User: The target is translation elongation factor-like protein.

Target sequence: MPQLEKVGEVTHYYTRIGVAVVRVTAPLRVGDRIAIKGHTTSFEQTVESMQIEHEAIEEAKPGDLIGLKVVDRVREGDIVYKVVE

Starting binder: REEEIKREVIRIFEKYADDDSSEALERAADEIYDYLKRLGFNDEDILYYYFFLYFLREEYKRRKRRRQ

Computed backbone of the complex, before any changes:
Amino acid sequence: MPQLEKVGEVTHYYTRIGVAVVRVTAPLRVGDRIAIKGHTTSFEQTVESMQIEHEAIEEAKPGDLIGLKVVDRVREGDIVYKVVE
Amino acid sequence: REEEIKREVIRIFEKYADDDSSEALERAADEIYDYLKRLGFNDEDILYYYFFLYFLREEYKRRKRRRQ
């Protein structure tokens, strides 16, 4: 089983544009494989794009509040994990 | 034109300002989406105004806590 490292928490989900607001707690980069998990949420994806406000970023750092494009619905409180190996 | 859009975002936000739920934030975001789509904006431009909305709510919550 791949190991999961917590990298953030979903604080809101904008359904119309498919973007999760994520408070980042560990380094996260475009291209990383992530799993998003919560009570009703469980899926994996590659990080395709991240934004701070309207600027695209390649790396998010602990403390950042980012817009993360997601491939499926997420809920407030869901945890974002980086898939290690 | 950005100033006018921000004023409309504030007006919409104020309708829901006393409701701290994620549901209220989503309702405000839905109205803003419809407004901006009518003006021809794409999702990336809309996300900018969604961050503006998010931080308006955070500032309002901070002011509310100070008064308590």

All structures and binding outcomes here are computed, not measured. What does Y50H+F51M do to the binder?

Reply: The modelled interaction gets stronger, and this design becomes the reference for what follows. In helix 3, H50 keeps the tyrosine's backbone hydrogen bond to target Y14 and its packing against Y14 and I17. M51 rests on target V21, whereas the phenylalanine lay against E53, L65, I66 and G67. Binder E26 also gains hydrogen bonds to target H12 and T15. Neither substitution is tested alone, so the credit cannot be divided.

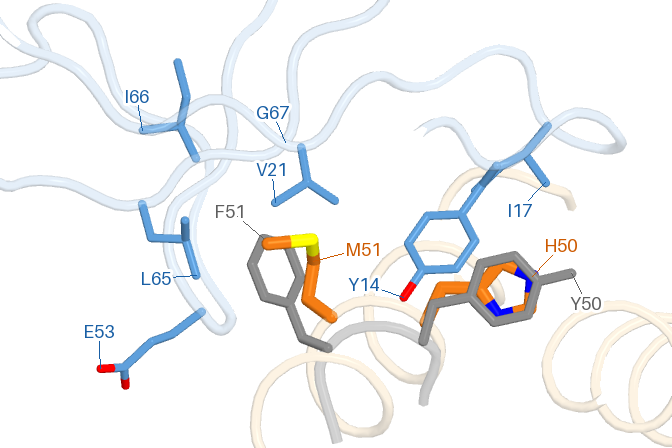
Y50H+F51M near target Y14, I17, V21 and L65, with old side chains gray, new ones orange and target residues blue. Each close-up shows one of several predicted models, with close polar atoms joined by dashes; the discussion ignores those that don't recur across predictions.

User: What about S22A+E26R?

Reply: Predicted binding weakens. In helix 2, S22 loses its hydrogen bond to target E76, and E26 loses those to target H12 and T15. Both replacements only graze the surface, suggesting that at least one of these polar links matters.

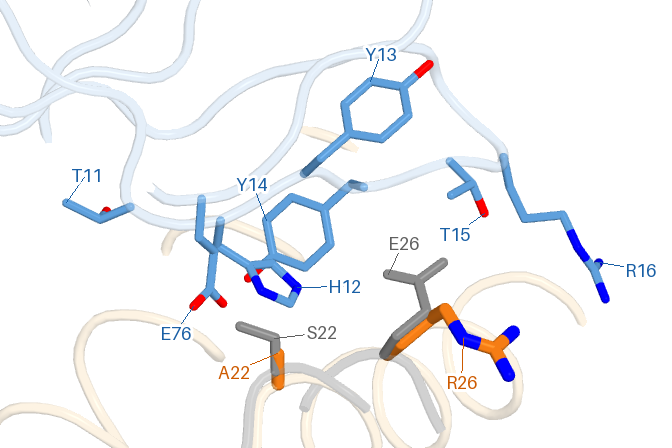
S22A+E26R beside target H12, T15 and E76.

User: And I32V+E44R?

Reply: The modelled interaction is essentially unchanged, so the reference stays. Binder position 32 has no lasting target contact with either side chain. R44 adds a backbone hydrogen bond to target Q51, while binder E26 stops packing against target T15.

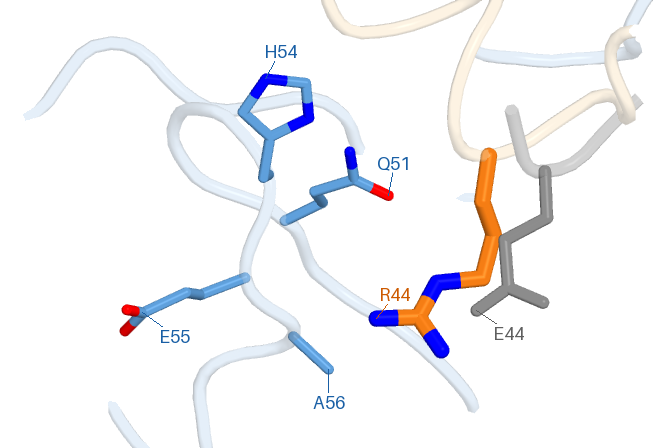
E44R near target Q51 and H54.

User: How does L25A+E26Y+Y33F fare?

Reply: It makes the modelled interaction much weaker. In the reference, these helix 2 positions meet the target at H12, T15, R16 and I17. The new design cannot be placed reliably on the target, so there are no new contacts to show which substitution is responsible.

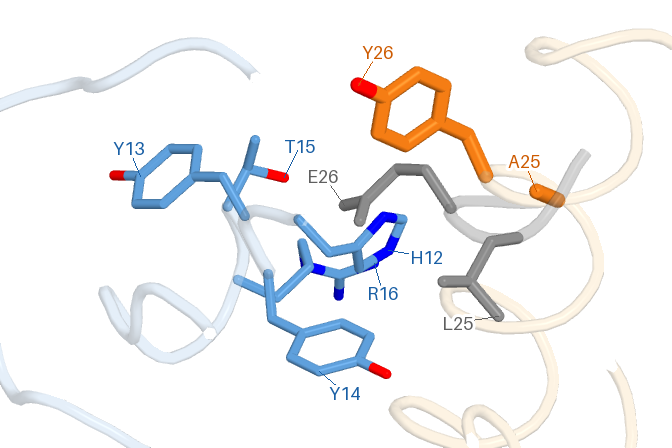
L25A+E26Y with target H12, T15 and R16.

User: What happens with H50Q+E58Q?

Reply: The computed interaction weakens. Q50 retains the backbone hydrogen bond and packing with target Y14 but loses I17, and binder E26 loses part of its hold on target T15. Binder position 58 makes no stable contact either way. A ring at 50 may cover Y14 and I17 better than a flexible amide does.

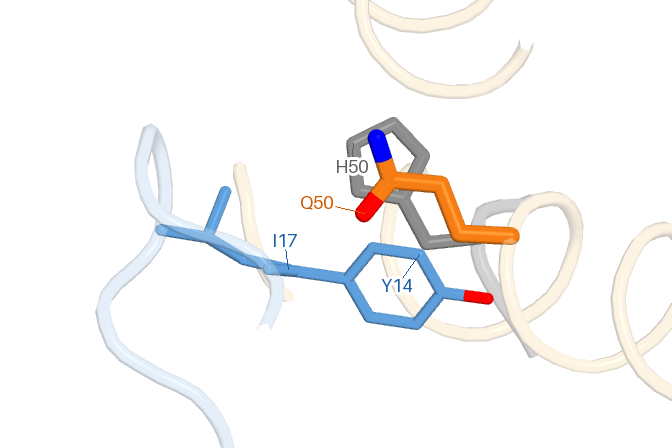
H50Q beside target Y14 and I17.

User: What about K15R+E44R+F55R?

Reply: Predicted binding strengthens, and all three substitutions pass into the new reference. R44 gains a backbone hydrogen bond to target Q51. R55 brushes target E53 where F55 had no stable contact, and R15 in helix 1, like the lysine, has none. A positive charge near E53 may help, but the contacts do not settle the cause, especially as E44R brings no gain when paired with I32V.

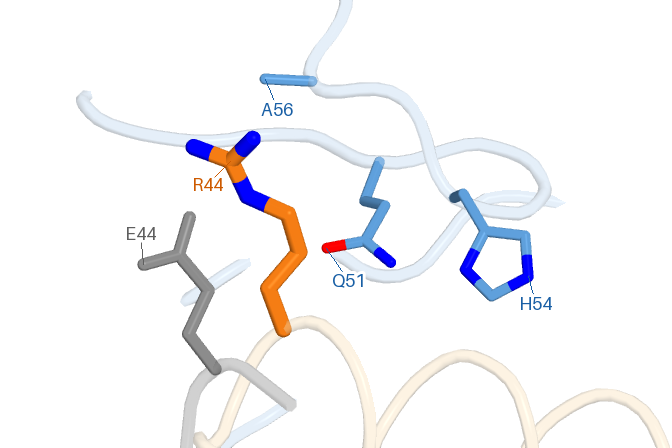
E44R with target Q51, H54 and A56.

User: And D30N+L47V?

Reply: The modelled interaction holds about level, and neither substitution is kept. N30 replaces a salt bridge to target R16 with a hydrogen bond and packing. The shorter V47 still reaches target Q51 but no longer I17 or V19. Binder E26 regains packing on target T15, which may offset some of the loss.

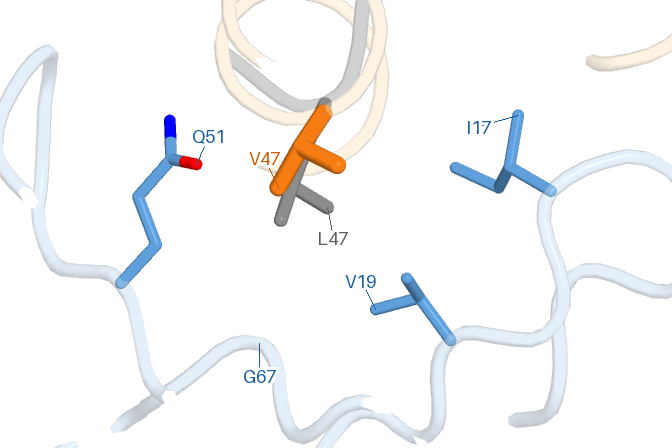
L47V near target I17, V19 and Q51.

User: What does E2T+I46F+Y54S do?

Reply: Predicted binding falls sharply. Binder Y54 hydrogen-bonds to target T11 and packs against T11, H12, V21 and L65. Serine keeps only V21 of these and bonds to target Y14 instead. T2 loses a faint touch on target H54, and F46 settles against target I17 as binder D43 and L47 lose it. Removing the broad tyrosine ring is a plausible cause, though it is not isolated.

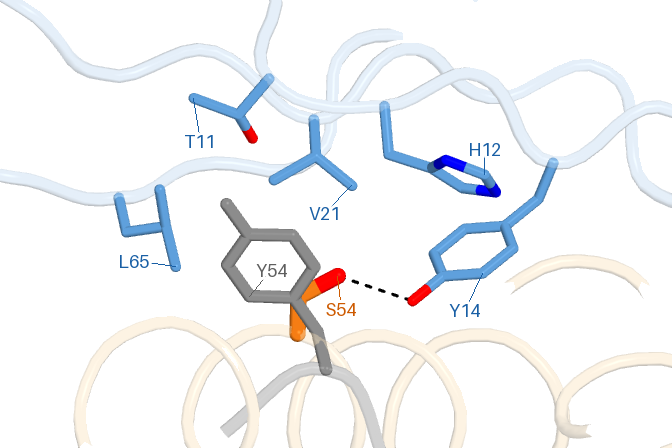
Y54S among target T11, H12, Y14, V21 and L65.

User: How about L47K+Y48T?

Reply: The modelled interaction gets weaker. K47 touches the same target residues as leucine, I17, V19 and Q51, but brings a charge to a largely nonpolar patch, which may be costly. T48 keeps target H54 and adds a hydrogen bond to Q51, yet loses the tyrosine's packing on E53.

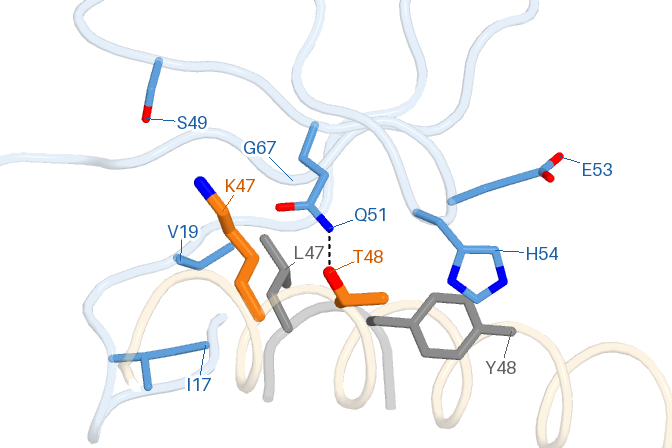
L47K+Y48T near target I17, V19, Q51, E53 and H54.

User: And A29D+Y33F?

Reply: This design is predicted to bind far more weakly. F33 preserves the packing on target R16 and I17. D29 still sits against target Y14 and adds a hydrogen bond to H12, but binder S22 and E26 lose their bonds to target E76 and T15. A carboxylate in the alanine's snug position may unsettle helix 2.

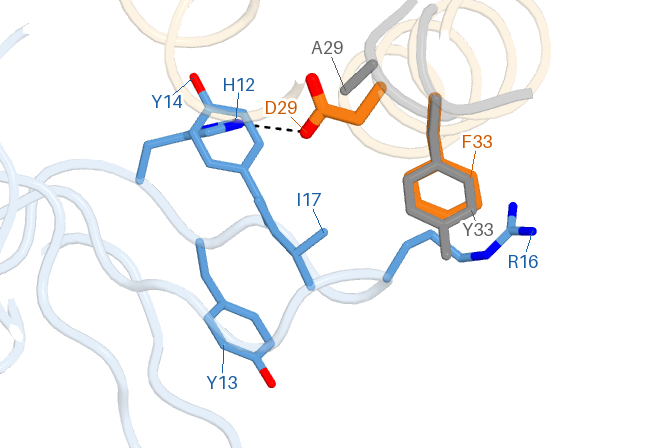
A29D+Y33F beside target H12, Y14, R16 and I17.

User: What comes of S22T+L25Q?

Reply: A much weaker modelled interaction. T22 loses the hydrogen bond to target E76 despite keeping a hydroxyl, and Q25 only skims target H12, where leucine packs. Binder E26 also loses its bonds to target T15, so these neighbouring contacts may depend on one another.

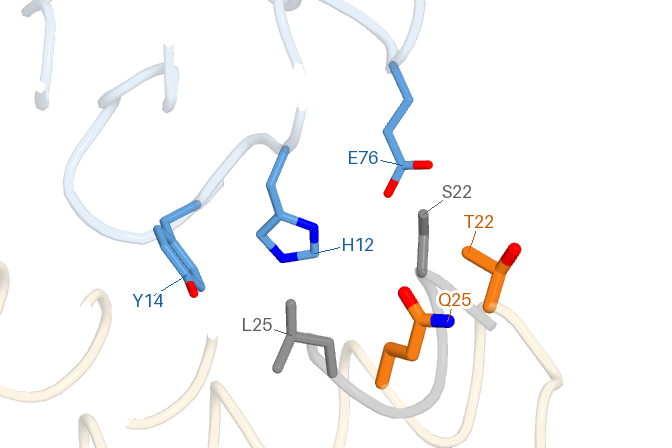
S22T+L25Q near target H12, Y14 and E76.

User: What about A29W+R44T?

Reply: The computed interaction weakens greatly. W29 reaches target I17 as well as Y14, while T44 loses the backbone hydrogen bond to target Q51. In helix 3, D43 comes off target I17, and L47 off target V19 and Q51. The bulky indole may wedge that helix away, although R44T could contribute.

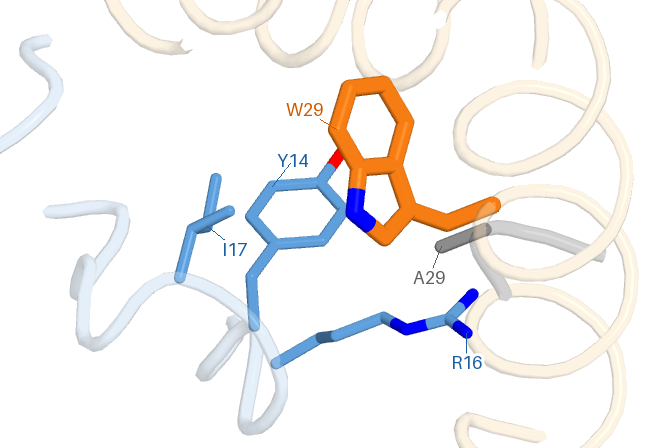
A29W with target Y14, R16 and I17.

User: And R44Q+Y54K?

Reply: Predicted binding is far weaker. Q44 keeps the backbone bond to target Q51, packs against it and adds a bond to target H54. K54 still reaches target T11 and H12 but leaves V21 and L65. As with serine here, the likely problem is the missing ring that spans both polar and nonpolar surface.

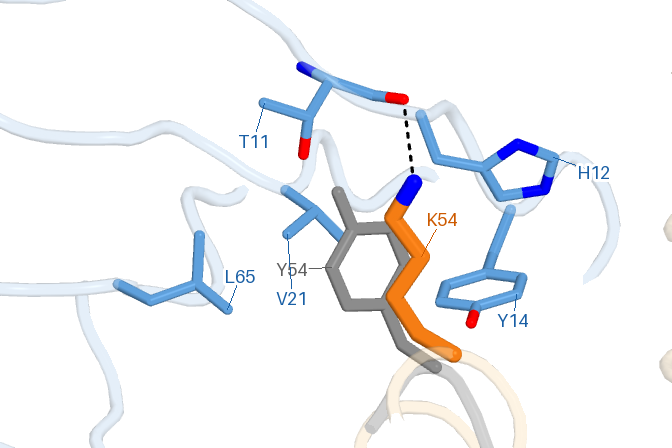
Y54K among target T11, H12, V21 and L65.

User: How does L25I+Y48H fare?

Reply: The modelled interaction becomes much weaker. H48 gains hydrogen bonds to target H54 but stops packing on E53. I25 makes only glancing contact with target H12, and binder E26 loses its bonds to target T15. Since isoleucine is as nonpolar as leucine, shape may matter at 25.

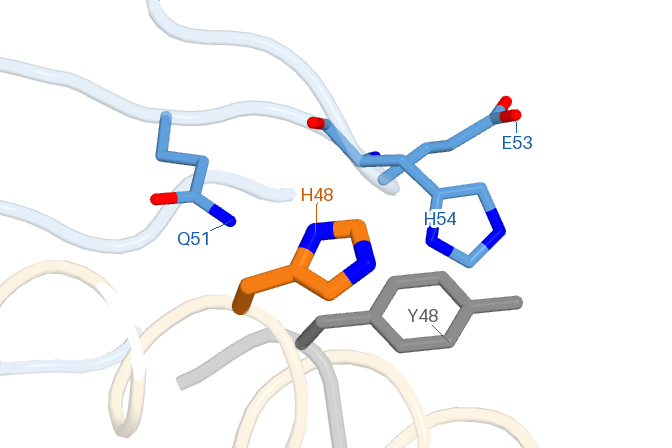
Y48H beside target Q51, E53 and H54.

User: What does E26D+D30Y+R44E do?

Reply: It weakens predicted binding. The shorter D26 no longer hydrogen-bonds to target T15. Y30 bonds to T15 itself, but trades the salt bridge with target R16 for packing. E44 loses the backbone bond to target Q51. Any of these losses could contribute.

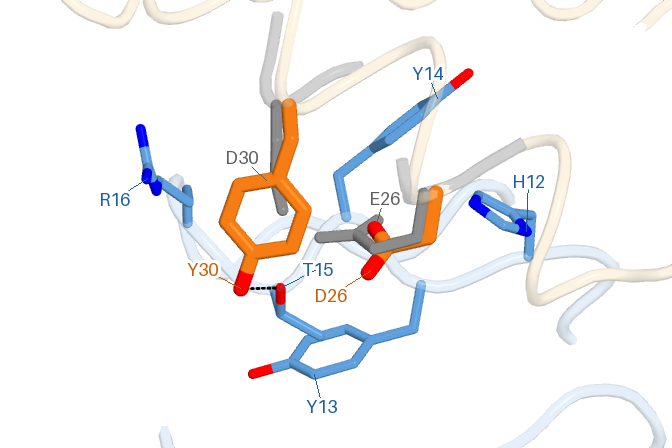
E26D+D30Y near target H12, T15 and R16.

User: And Y33W+D45E?

Reply: The modelled interaction gets stronger, making this design the reference. W33 packs against target R16, whereas the tyrosine touched both R16 and I17. Binder position 45 has no persistent contact before or after. A larger aromatic face may suit arginine's positive group, but the contacts alone do not explain the gain.

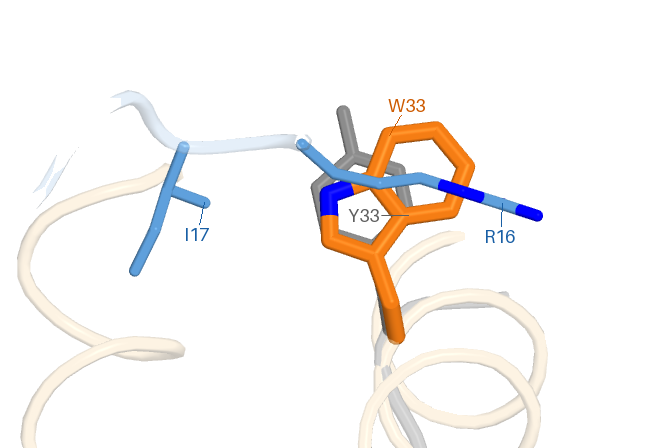
Y33W beside target R16 and I17.

User: What about L25P+E26L?

Reply: Computed binding drops steeply. In the reference, L25 packs on target H12, while E26 now only brushes target H12, Y13 and T15. No dependable bound arrangement emerges for the new design. Proline may distort helix 2, since it lacks the backbone NH used in helical hydrogen bonds.

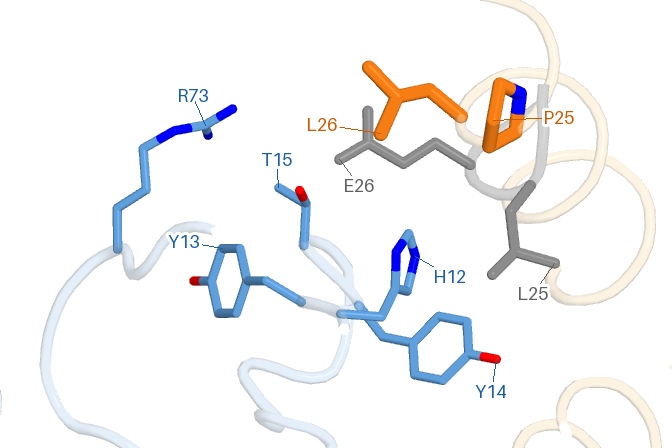
L25P+E26L laid onto the reference's pose, near target H12, Y13 and T15.

User: How about E26H+D34F?

Reply: The predicted interaction is weaker. H26 packs on target T15, which the glutamate only grazes. F34 lies against target R16 but cannot form the aspartate's salt bridge, and that lost charge pairing is a plausible cause.

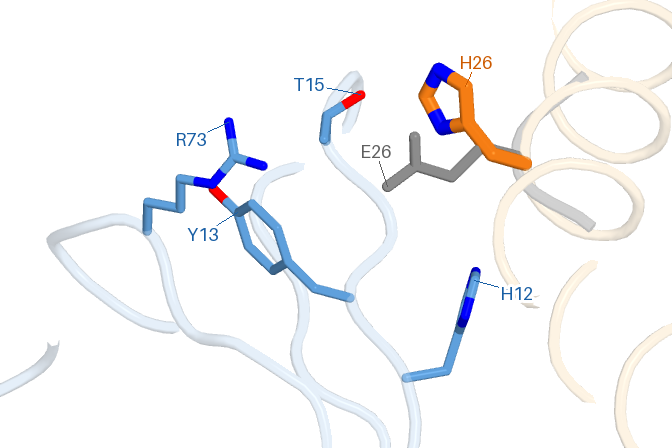
E26H near target H12, Y13, T15 and R73.

User: Which design comes out best, and what does this target want from a binder?

Reply: The best carries K15R+Y33W+E44R+D45E+Y50H+F51M+F55R. Its modelled interaction is far stronger than the starting binder's, and its interface is predicted with confidence.

Final binder: REEEIKREVIRIFERYADDDSSEALERAADEIWDYLKRLGFNDREILYYHMFLYRLREEYKRRKRRRQ

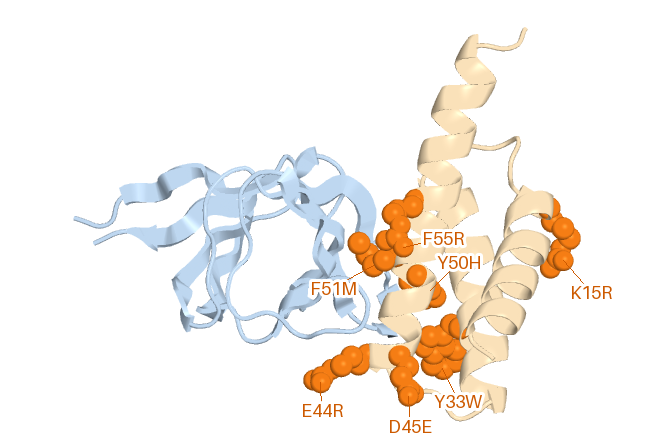
The final complex, with the target pale blue, the binder pale orange and side chains that differ from the start as orange spheres.

The predictions favor an interface carried by binder helices 2 and 3, though each positional preference is inferred from substitutions made in groups.

On helix 2, they favor serine at 22 to bond with target E76, leucine at 25 against target H12, and a small alanine at 29 against target Y14. Glutamate remains the choice at 26, although its contacts vary. Target R16 is met by tryptophan at 33 and aspartates at 30 and 34, with asparagine apparently tolerated at 30.

On helix 3, they favor tyrosine at 54 to span target T11, H12, V21 and L65, histidine at 50 over target Y14 and I17, and a flexible, nonpolar methionine at 51 against target V21, L65 and I66. A nonpolar side chain at 47, tyrosine at 48 against target E53 and H54, and arginine at 44 beside target Q51 complete the surface.

They disfavor bulk or charge at 29, replacing leucine at 25, lysine at 47, losing the ring at 50 or 54, and swapping the aspartates around target R16 for aromatics. Extra hydrogen bonds do not rescue the designs that give up this close packing.